# Nanobody substitutions against a helix-turn-helix protein

The site on this target, a helix-turn-helix protein from Betaproteobacteria, posed a problem of mixed chemistry. Its helices displayed acidic and basic side chains among nonpolar ones, so a binder had to cover greasy surface without burying charges unpaired.

Target sequence: MRPSTNQPLMEALALELKVRRRELGLTQEDLAGRCNLDRPYISLIEVARKQPTLSVLYRLSEALELPLSCFMGRVQARYQNEHAMSQLTSTNSATDSVGGPAVEQS

Starting nanobody sequence: QVQLQESGGGLVQAGGSLRLSCTTSGFTSDDYQVSWFRQAPGEEREFVGRIYDIADITRYADSVKGRFTISRDNAKNTFYLQMNSLKTEDTAVYYCAARAYGSTTVYWGQGTQVTVSS

Modelled complex:
């Protein structure tokens, strides 16, 4: 049985919401005002504790000065990047690295 | 350039607490993910938990949820793993790791030993 929410996707949304808000120099209160939403609600989205409705996502995209498709494209890209990195981390499980230096991959 | 160093490991009795530190340097942005992993002898490395540098978004493995908390201290470039209600099965070498968004490179610390005795 799958969970009713996709937590990694909510995290990607939270991160991209915060990134875009900061690009525009907006506080959470500024964004809330643009969306006619409460600042605490914005805060909960930005820590991935609230999944906004489609209607709220549209209002957010307008307030963030991006078409919904562009905003959700950024969310999708981050979501997919985390999935790809999860797979890469699993395949690159190190042997015993106690006392070893950090391993960097290009 | 990115470097991570764990510290704070040691011997602790079951039911006790221990706080690990991961001191970081060389981050080129604030869009990093910092994770804790652990590896017991003869076992594969296991995810413990993760925090984002840009936002207070955490995730924990089910085996540690409710007992372990990850936090950060921006002023000291340090991430913490607070381990409470420790069990003998928590015995492992603990590693911190970091990755920038958009990069395939994962930077690892050298690890710190945690031993939980009954």
């Amino acid at each position: 049985m799958r969970p009713s929410t996709n937590q990694p996707l909510m995290e990607a949304l939270a991160l991209e919401l915060k990134v875009r808000r900061r690009e525009l120099g907006l506080t959470q209160e500024d964004l809330a005002g643009r969306c006619n939403l409460d600042r605490p609600y914005i805060s909960l989205i930005e820590v991935a504790r609230k999944q906004p409705t489609l209607s709220v996502l549209y209002r957010l995209s307008e307030a963030l000065e991006l078409p919904l498709s562009c905003f959700m494209g950024r969310v999708q890209a981050r979501y997919q990047n985390e999935h790809a990195m999860s797979q890469l981390t699993s395949t690159n499980s190190a042997t015993d690295s106690v006392g070893g230096p950090a391993v960097e991959q290009s | 350039q990115v470097q991570l160093q764990e510290s704070g490991g040691g011997l602790v009795q079951a039911g006790g607490s221990l706080r690990l530190s991961c001191t970081t340097s060389g981050f080129t942005s604030d869009d990093y993910q910092v994770s804790w992993f652990r590896q017991a002898p003869g076992e594969e490395r296991e995810f413990v938990g993760r925090i984002y540098d840009i936002a207070d978004i955490t995730r924990y493995a089910d085996s540690v949820k409710g007992r372990f908390t990850i936090s950060r201290d921006n002023a000291k470039n340090t991430f913490y793993l607070q381990m409470n209600s420790l069990k003998t099965e928590d015995t492992a070498v603990y590693y911190c790791a970091a990755r920038a968004y958009g990069s395939t490179t994962v930077y690892w610390g050298q690890g710190t030993q945690v031993t939980v005795s009954s």

All structures and binding effects here were model predictions, and experiments might show otherwise. Residues were numbered sequentially along each chain, not by an antibody scheme.

## 1. Arg59 and Arg99

Against the starting design, leucine in place of Arg59 with glutamine in place of Arg99 was predicted to make a far poorer binder. In CDR3, Arg99 had formed a salt bridge with target Glu82, a hydrogen bond to Asn81 and a contact with Met85, whereas CDR2 Arg59 only grazed the target. The variant could not be placed reliably. Losing the Arg99 charge was a plausible cause, but neither substitution was isolated.

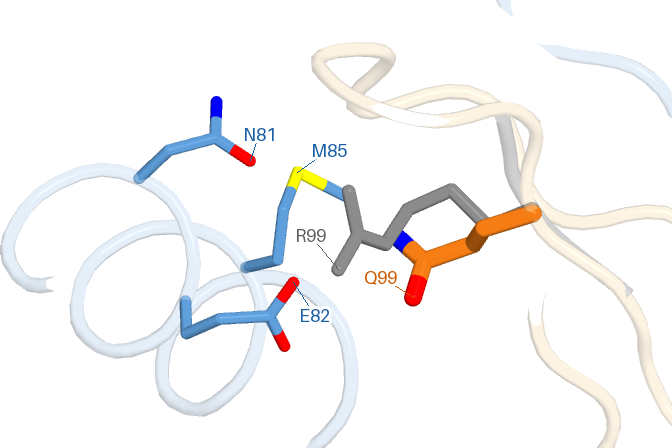
Glutamine (orange) in place of Arg99 (gray), overlaid on the earlier pose beside target Asn81, Glu82 and Met85 (blue). Dashes in these pictures mark polar contacts in a single prediction; the text counts only contacts that most of the models share.

## 2. Gln33 and Thr105

In predicted binding, tyrosine in place of Gln33 with histidine in place of Thr105 was a large setback. CDR1 Gln33 had hydrogen-bonded to target Glu82, and CDR3 Thr105 had rested against target Gln105. No dependable binding mode emerged, perhaps because one or both rings crowded the interface.

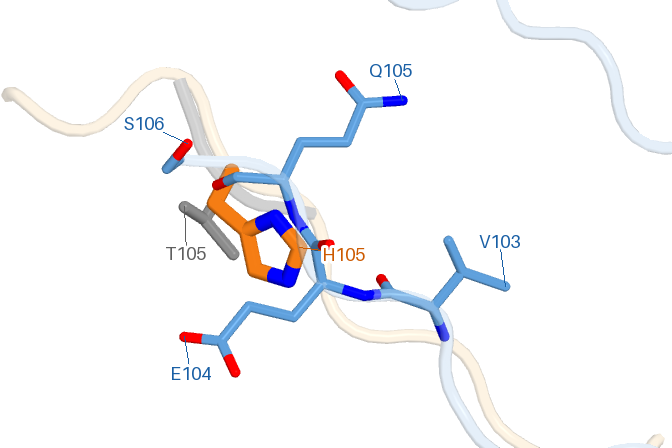
Histidine in place of Thr105, overlaid on the earlier pose near target Glu104 and Gln105.

## 3. Asp30 and Ile57

With tyrosine in place of Asp30 and histidine in place of Ile57, modelled engagement faded sharply. CDR1 Asp30 had paired with target Arg22, while CDR2 Ile57 had covered target Glu11, Leu15 and Val47. The variant's position was uncertain. Either removing the charge or putting a polar ring on a largely nonpolar patch could have been responsible.

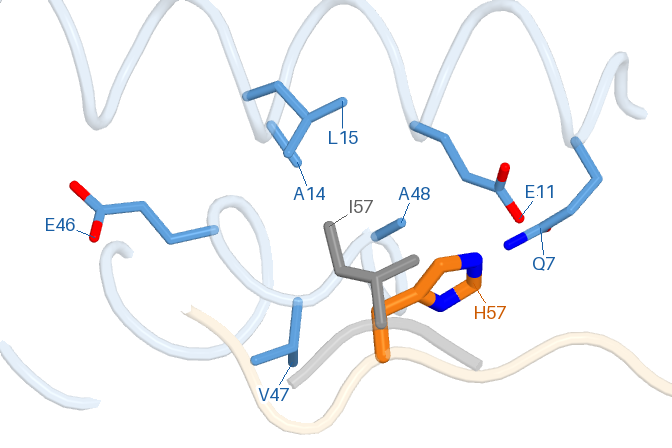
Histidine in place of Ile57, overlaid on the earlier pose near target Glu11, Leu15 and Val47.

## 4. Asp30 and Tyr101

With tyrosine in place of Asp30 and tryptophan in place of Tyr101, computed affinity was much lower. CDR3 Tyr101 had lain against target Arg78 and Asn81 and hydrogen-bonded to the Arg78 backbone. No convincing complex formed, and because target Arg22 again lost its acidic partner, the effect of the larger ring remained unknown.

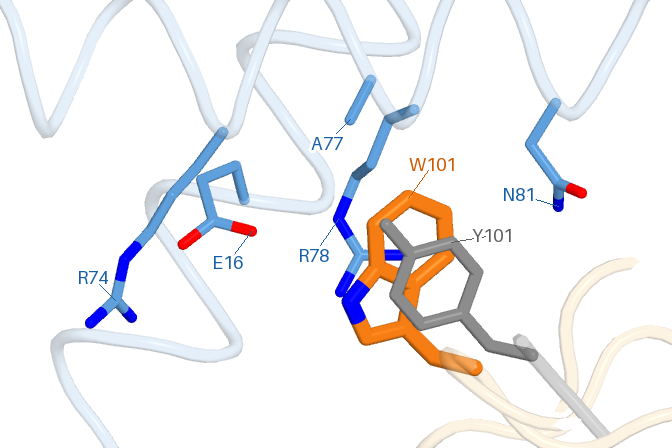
Tryptophan in place of Tyr101, near target Ala77, Arg78 and Asn81.

## 5. Asp31

Glycine in place of Asp31 sent predicted binding steeply down. This CDR1 aspartate had formed a salt bridge with target Arg78, and without it the nanobody found no reliable orientation. The missing carboxylate probably mattered, although glycine may also have loosened the loop.

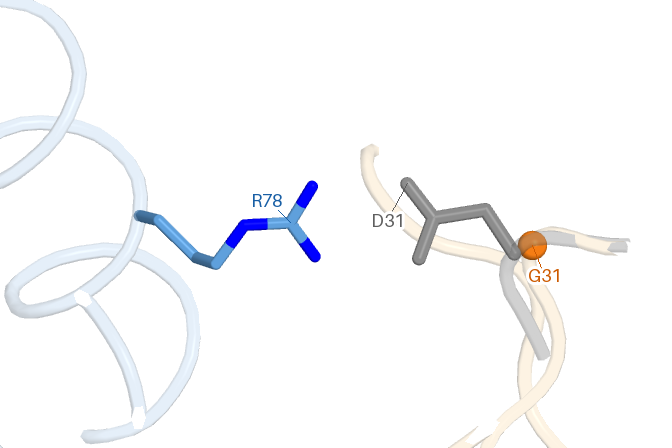
Glycine in place of Asp31, overlaid on the earlier pose beside target Arg78.

## 6. Ala55 and Ser103

The variant with isoleucine in place of Ala55 and methionine in place of Ser103 showed a loss in predicted affinity. CDR2 Ala55 had only brushed target Leu15, Lys18 and Glu46, as CDR3 Ser103 had target Met85. These faint contacts did not explain the loss, and the variant's placement was unresolved. The starting design remained the best so far.

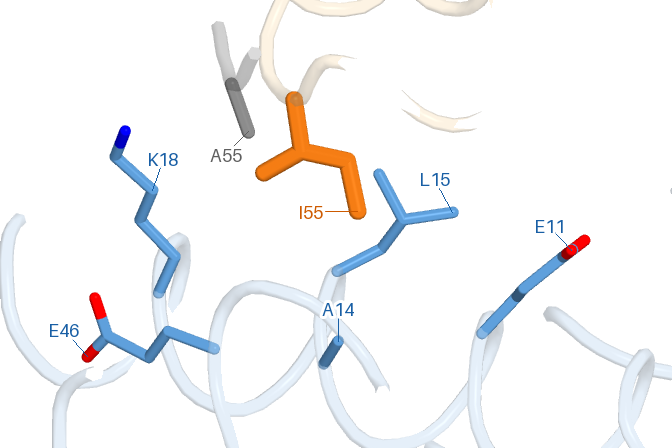
Isoleucine in place of Ala55, near target Leu15, Lys18 and Glu46.

## 7. Thr104 and Thr105

Against the best design so far, arginine in place of both Thr104 and Thr105 was predicted to make a better binder. In CDR3, position 104 exchanged a glancing contact with target Gln105 for one with Met85, and position 105 left target Gln105 without finding a lasting partner. Direct contacts did not account for the gain, though longer-range attraction to acidic target residues was possible. Both substitutions were carried forward.

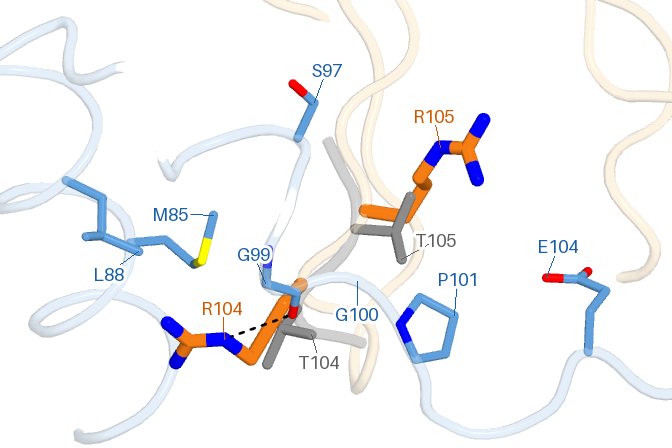
Arginines in place of Thr104 and Thr105, with target Met85, Leu88 and Glu104.

## 8. Arg50 and Tyr101

In modelled binding, methionine in place of Arg50 with asparagine in place of Tyr101 fell behind the best design so far. CDR2 Arg50 had formed a salt bridge with target Glu11, whereas methionine made no persistent contact. Binder Asn101 still touched target Arg78 but lacked the tyrosine's hydrogen bond and its contact with target Asn81. The nanobody shifted, and its Arg99 lost the hydrogen bond to target Asn81. Either substitution could have contributed, and neither was kept.

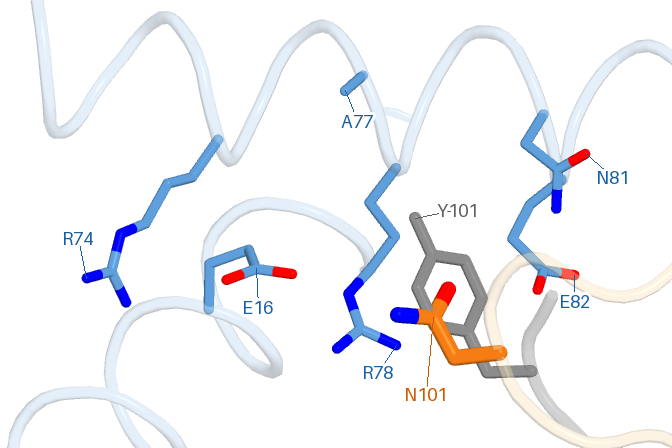
Asparagine in place of Tyr101, near target Arg78 and Asn81.

## 9. Ile57 and Tyr101

With phenylalanine in place of both Ile57 and Tyr101, predicted engagement strengthened. Binder Phe57 retained target Glu11, Leu15 and Val47 and also reached Ala14 and Ala48, suggesting that a broad ring suited this patch. Binder Phe101, lacking the hydroxyl, gave up the backbone hydrogen bond and lay against target Ala77 and Arg78.

The nanobody moved, bringing its Gln33, Phe47 and Arg50 against target Met85, Ser86 and Glu82, respectively. Target Glu82 lost its hydrogen bond with binder Gln33 and its salt bridge with binder Arg99. Added packing apparently outweighed these losses, and both substitutions were carried forward.

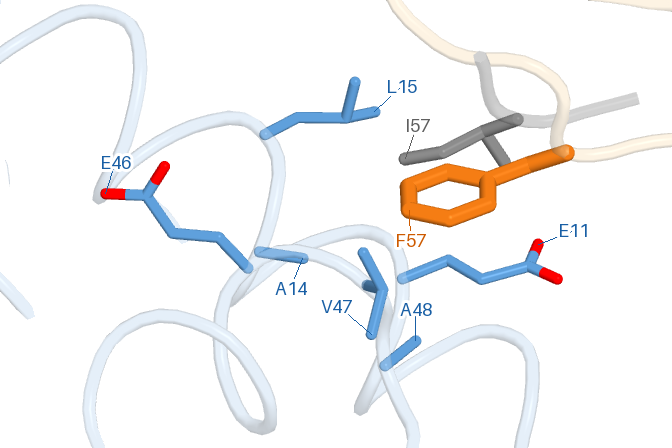
Phenylalanine in place of Ile57, with target Glu11, Ala14, Leu15, Val47 and Ala48.

## 10. Arg50 and Phe57

With glycine in place of Arg50 and isoleucine in place of Phe57, expected affinity was far below that of the best design so far. Binder Arg50 had by then bridged both Glu11 and Glu82 of the target, and the variant had no well-defined placement. Isoleucine had supported a complex in earlier designs, which pointed to the missing arginine without proving it responsible.

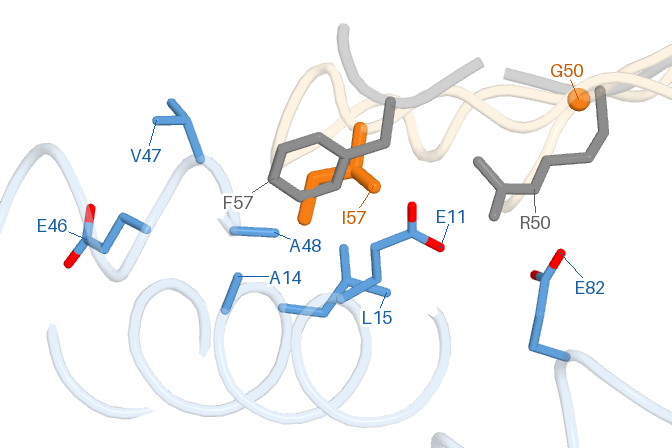
Glycine in place of Arg50 and isoleucine in place of Phe57, with target Glu11, Leu15, Val47 and Glu82.

## 11. Gln33

Methionine in place of Gln33 raised predicted binding. The glutamine, no longer hydrogen-bonded to target Glu82, had simply leaned on target Met85, whereas methionine contacted both. A flexible nonpolar chain probably suited what had become a packing position. Binder Arg59 gained a hydrogen bond to target Ser86, while binder Tyr52 lost one to target Glu82. The methionine was carried forward.

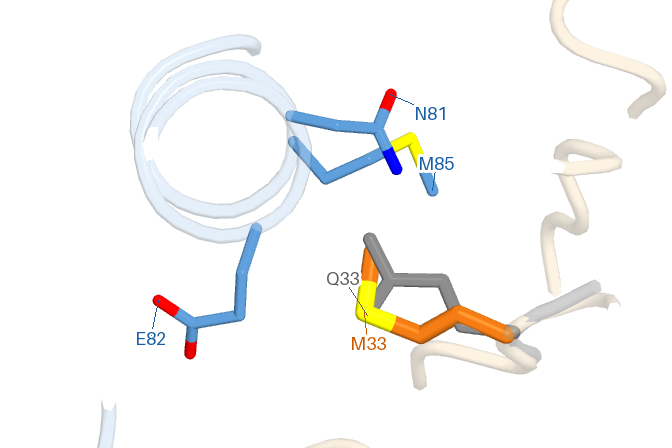
Methionine in place of Gln33, with target Asn81, Glu82 and Met85.

## 12. Phe57

The variant with glutamate in place of Phe57 showed a large loss in computed affinity. The ring had covered the patch around target Leu15 and Val47, and no credible complex remained. A carboxylate would presumably be costly to bury there and repelled by target Glu11.

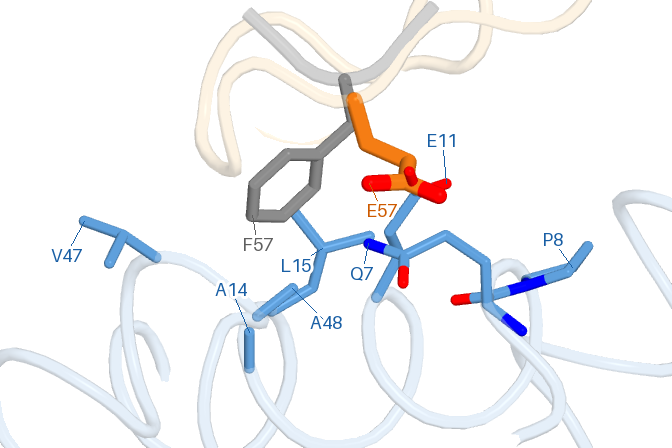
Glutamate in place of Phe57, overlaid on the earlier pose near target Glu11, Leu15 and Val47.

## 13. Tyr52 and Arg99

Against the best design so far, tryptophan in place of Tyr52 with valine in place of Arg99 was predicted to make a much poorer binder. CDR2 Trp52 kept target Leu15 and added Arg78 and Asn81. Binder Val99 still touched target Asn81 and Met85 but could not supply the hydrogen bond to Asn81.

In the framework, Phe37 gained contact with target Met85 and Arg45 bonded to the backbone of target Leu88, but Phe47 left target Ser86. Binder Ile54 also lost its backbone hydrogen bond to target Lys18. The new contacts apparently did not compensate, and the pair was dropped.

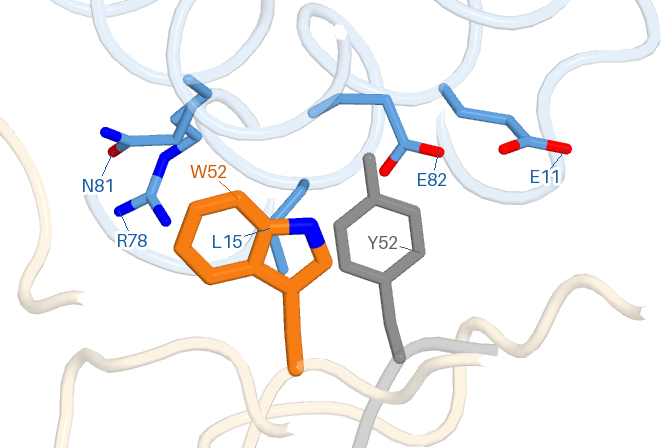
Tryptophan in place of Tyr52, with target Leu15, Arg78 and Asn81.

## 14. Arg59

In predicted binding, tyrosine in place of Arg59 was a major decline from the best design so far. Initially peripheral, this arginine had acquired a salt bridge with target Glu82 and a hydrogen bond to Ser86. The variant could not be positioned with confidence, probably because a neutral ring could not replace the charge pairing.

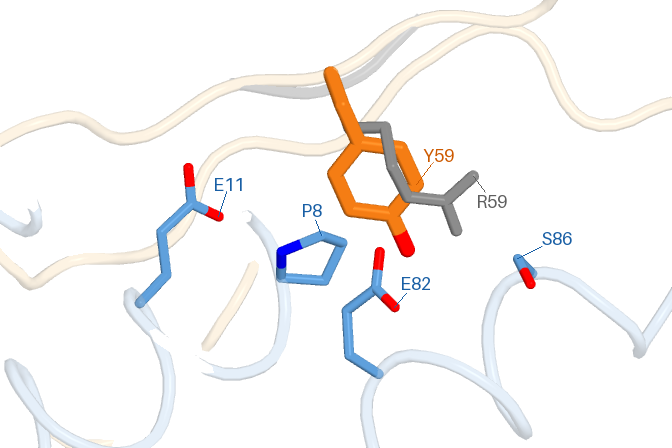
Tyrosine in place of Arg59, overlaid on the earlier pose near target Glu82 and Ser86.

## 15. Asp30

With arginine in place of Asp30, modelled engagement weakened greatly. The salt bridge with target Arg22 disappeared, and the new side chain found no stable partner. Binder Asp31 and Ile54 gained contacts with target Val19 and Lys18, respectively, while binder Arg99 lost its packing against target Asn81. Together with the tyrosine variants, this suggested that position 30 needed its negative charge.

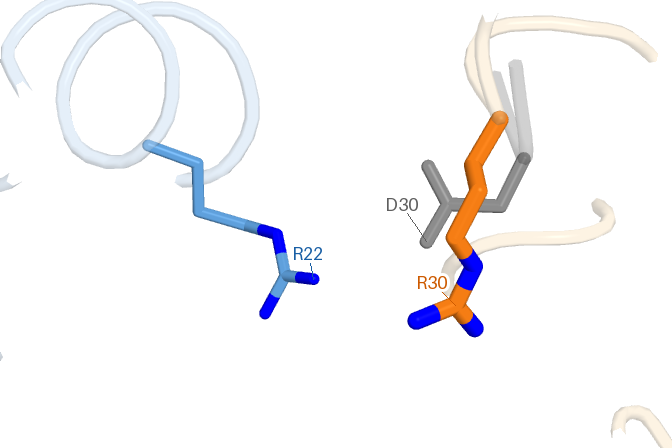
Arginine in place of Asp30, with target Arg22.

## 16. Phe101 and Val106

With tyrosine in place of Phe101 and isoleucine in place of Val106, predicted affinity was lower than that of the best design so far. Binder Tyr101 kept target Ala77 and Arg78 and added a hydrogen bond to the Arg74 backbone. CDR3 Ile106 touched target Met85 and Leu88, as valine had. Binder Arg59 lost its hydrogen bond to target Ser86, but the contacts gave no clear explanation. Neither substitution was kept.

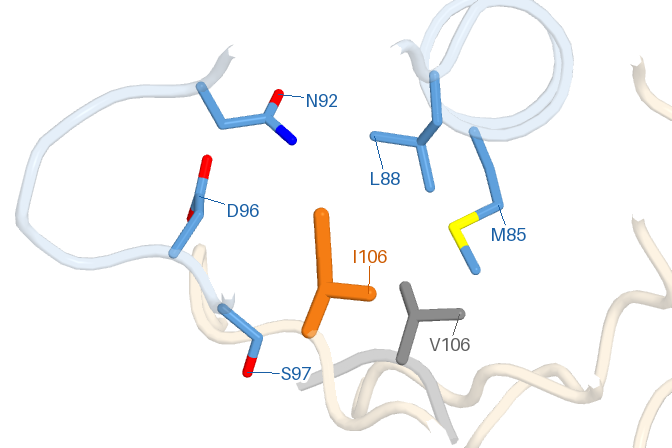
Isoleucine in place of Val106, with target Met85 and Leu88.

## The best design overall

The design from step 11 was best, and was predicted to bind far better than the start, with moderate confidence in its modelled interface. It carried Met33, Phe57, Phe101, Arg104 and Arg105.

Final sequence: QVQLQESGGGLVQAGGSLRLSCTTSGFTSDDYMVSWFRQAPGEEREFVGRIYDIADFTRYADSVKGRFTISRDNAKNTFYLQMNSLKTEDTAVYYCAARAFGSRRVYWGQGTQVTVSS

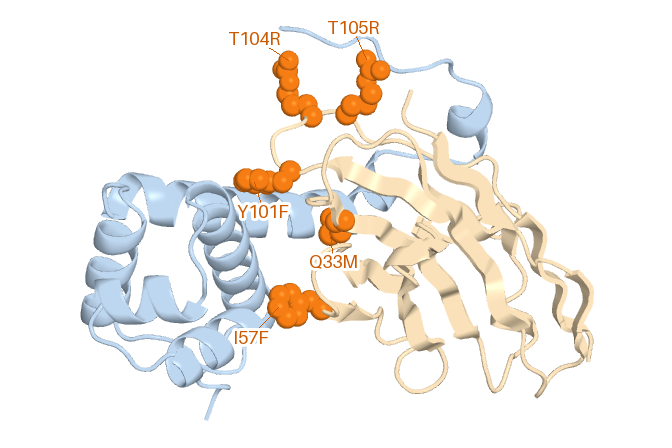
The final complex, with the target pale blue, the nanobody pale orange and side chains differing from the start as orange spheres.

## What the target favored

The predictions favored matched charges: binder Asp30 and Asp31 opposite target Arg22 and Arg78, binder Arg50 between target Glu11 and Glu82, and binder Arg59 beside target Glu82 and Ser86. Binder Arg99 supplied a hydrogen bond to target Asn81. Single substitutions supported positions 30, 31 and 59, whereas 50 and 99 were changed only in pairs.

They also favored nonpolar packing, with binder Phe57 over target Leu15 and Val47, binder Met33 against target Glu82 and Met85, and binder Phe101 along target Ala77 and Arg78. The phenylalanines gained only as a pair, as did the arginines at 104 and 105.

The changes to avoid, by these predictions, were removing or reversing a paired charge and placing an acid at position 57. Added bulk or an extra hydrogen bond did not ensure a predicted gain when existing interactions were lost.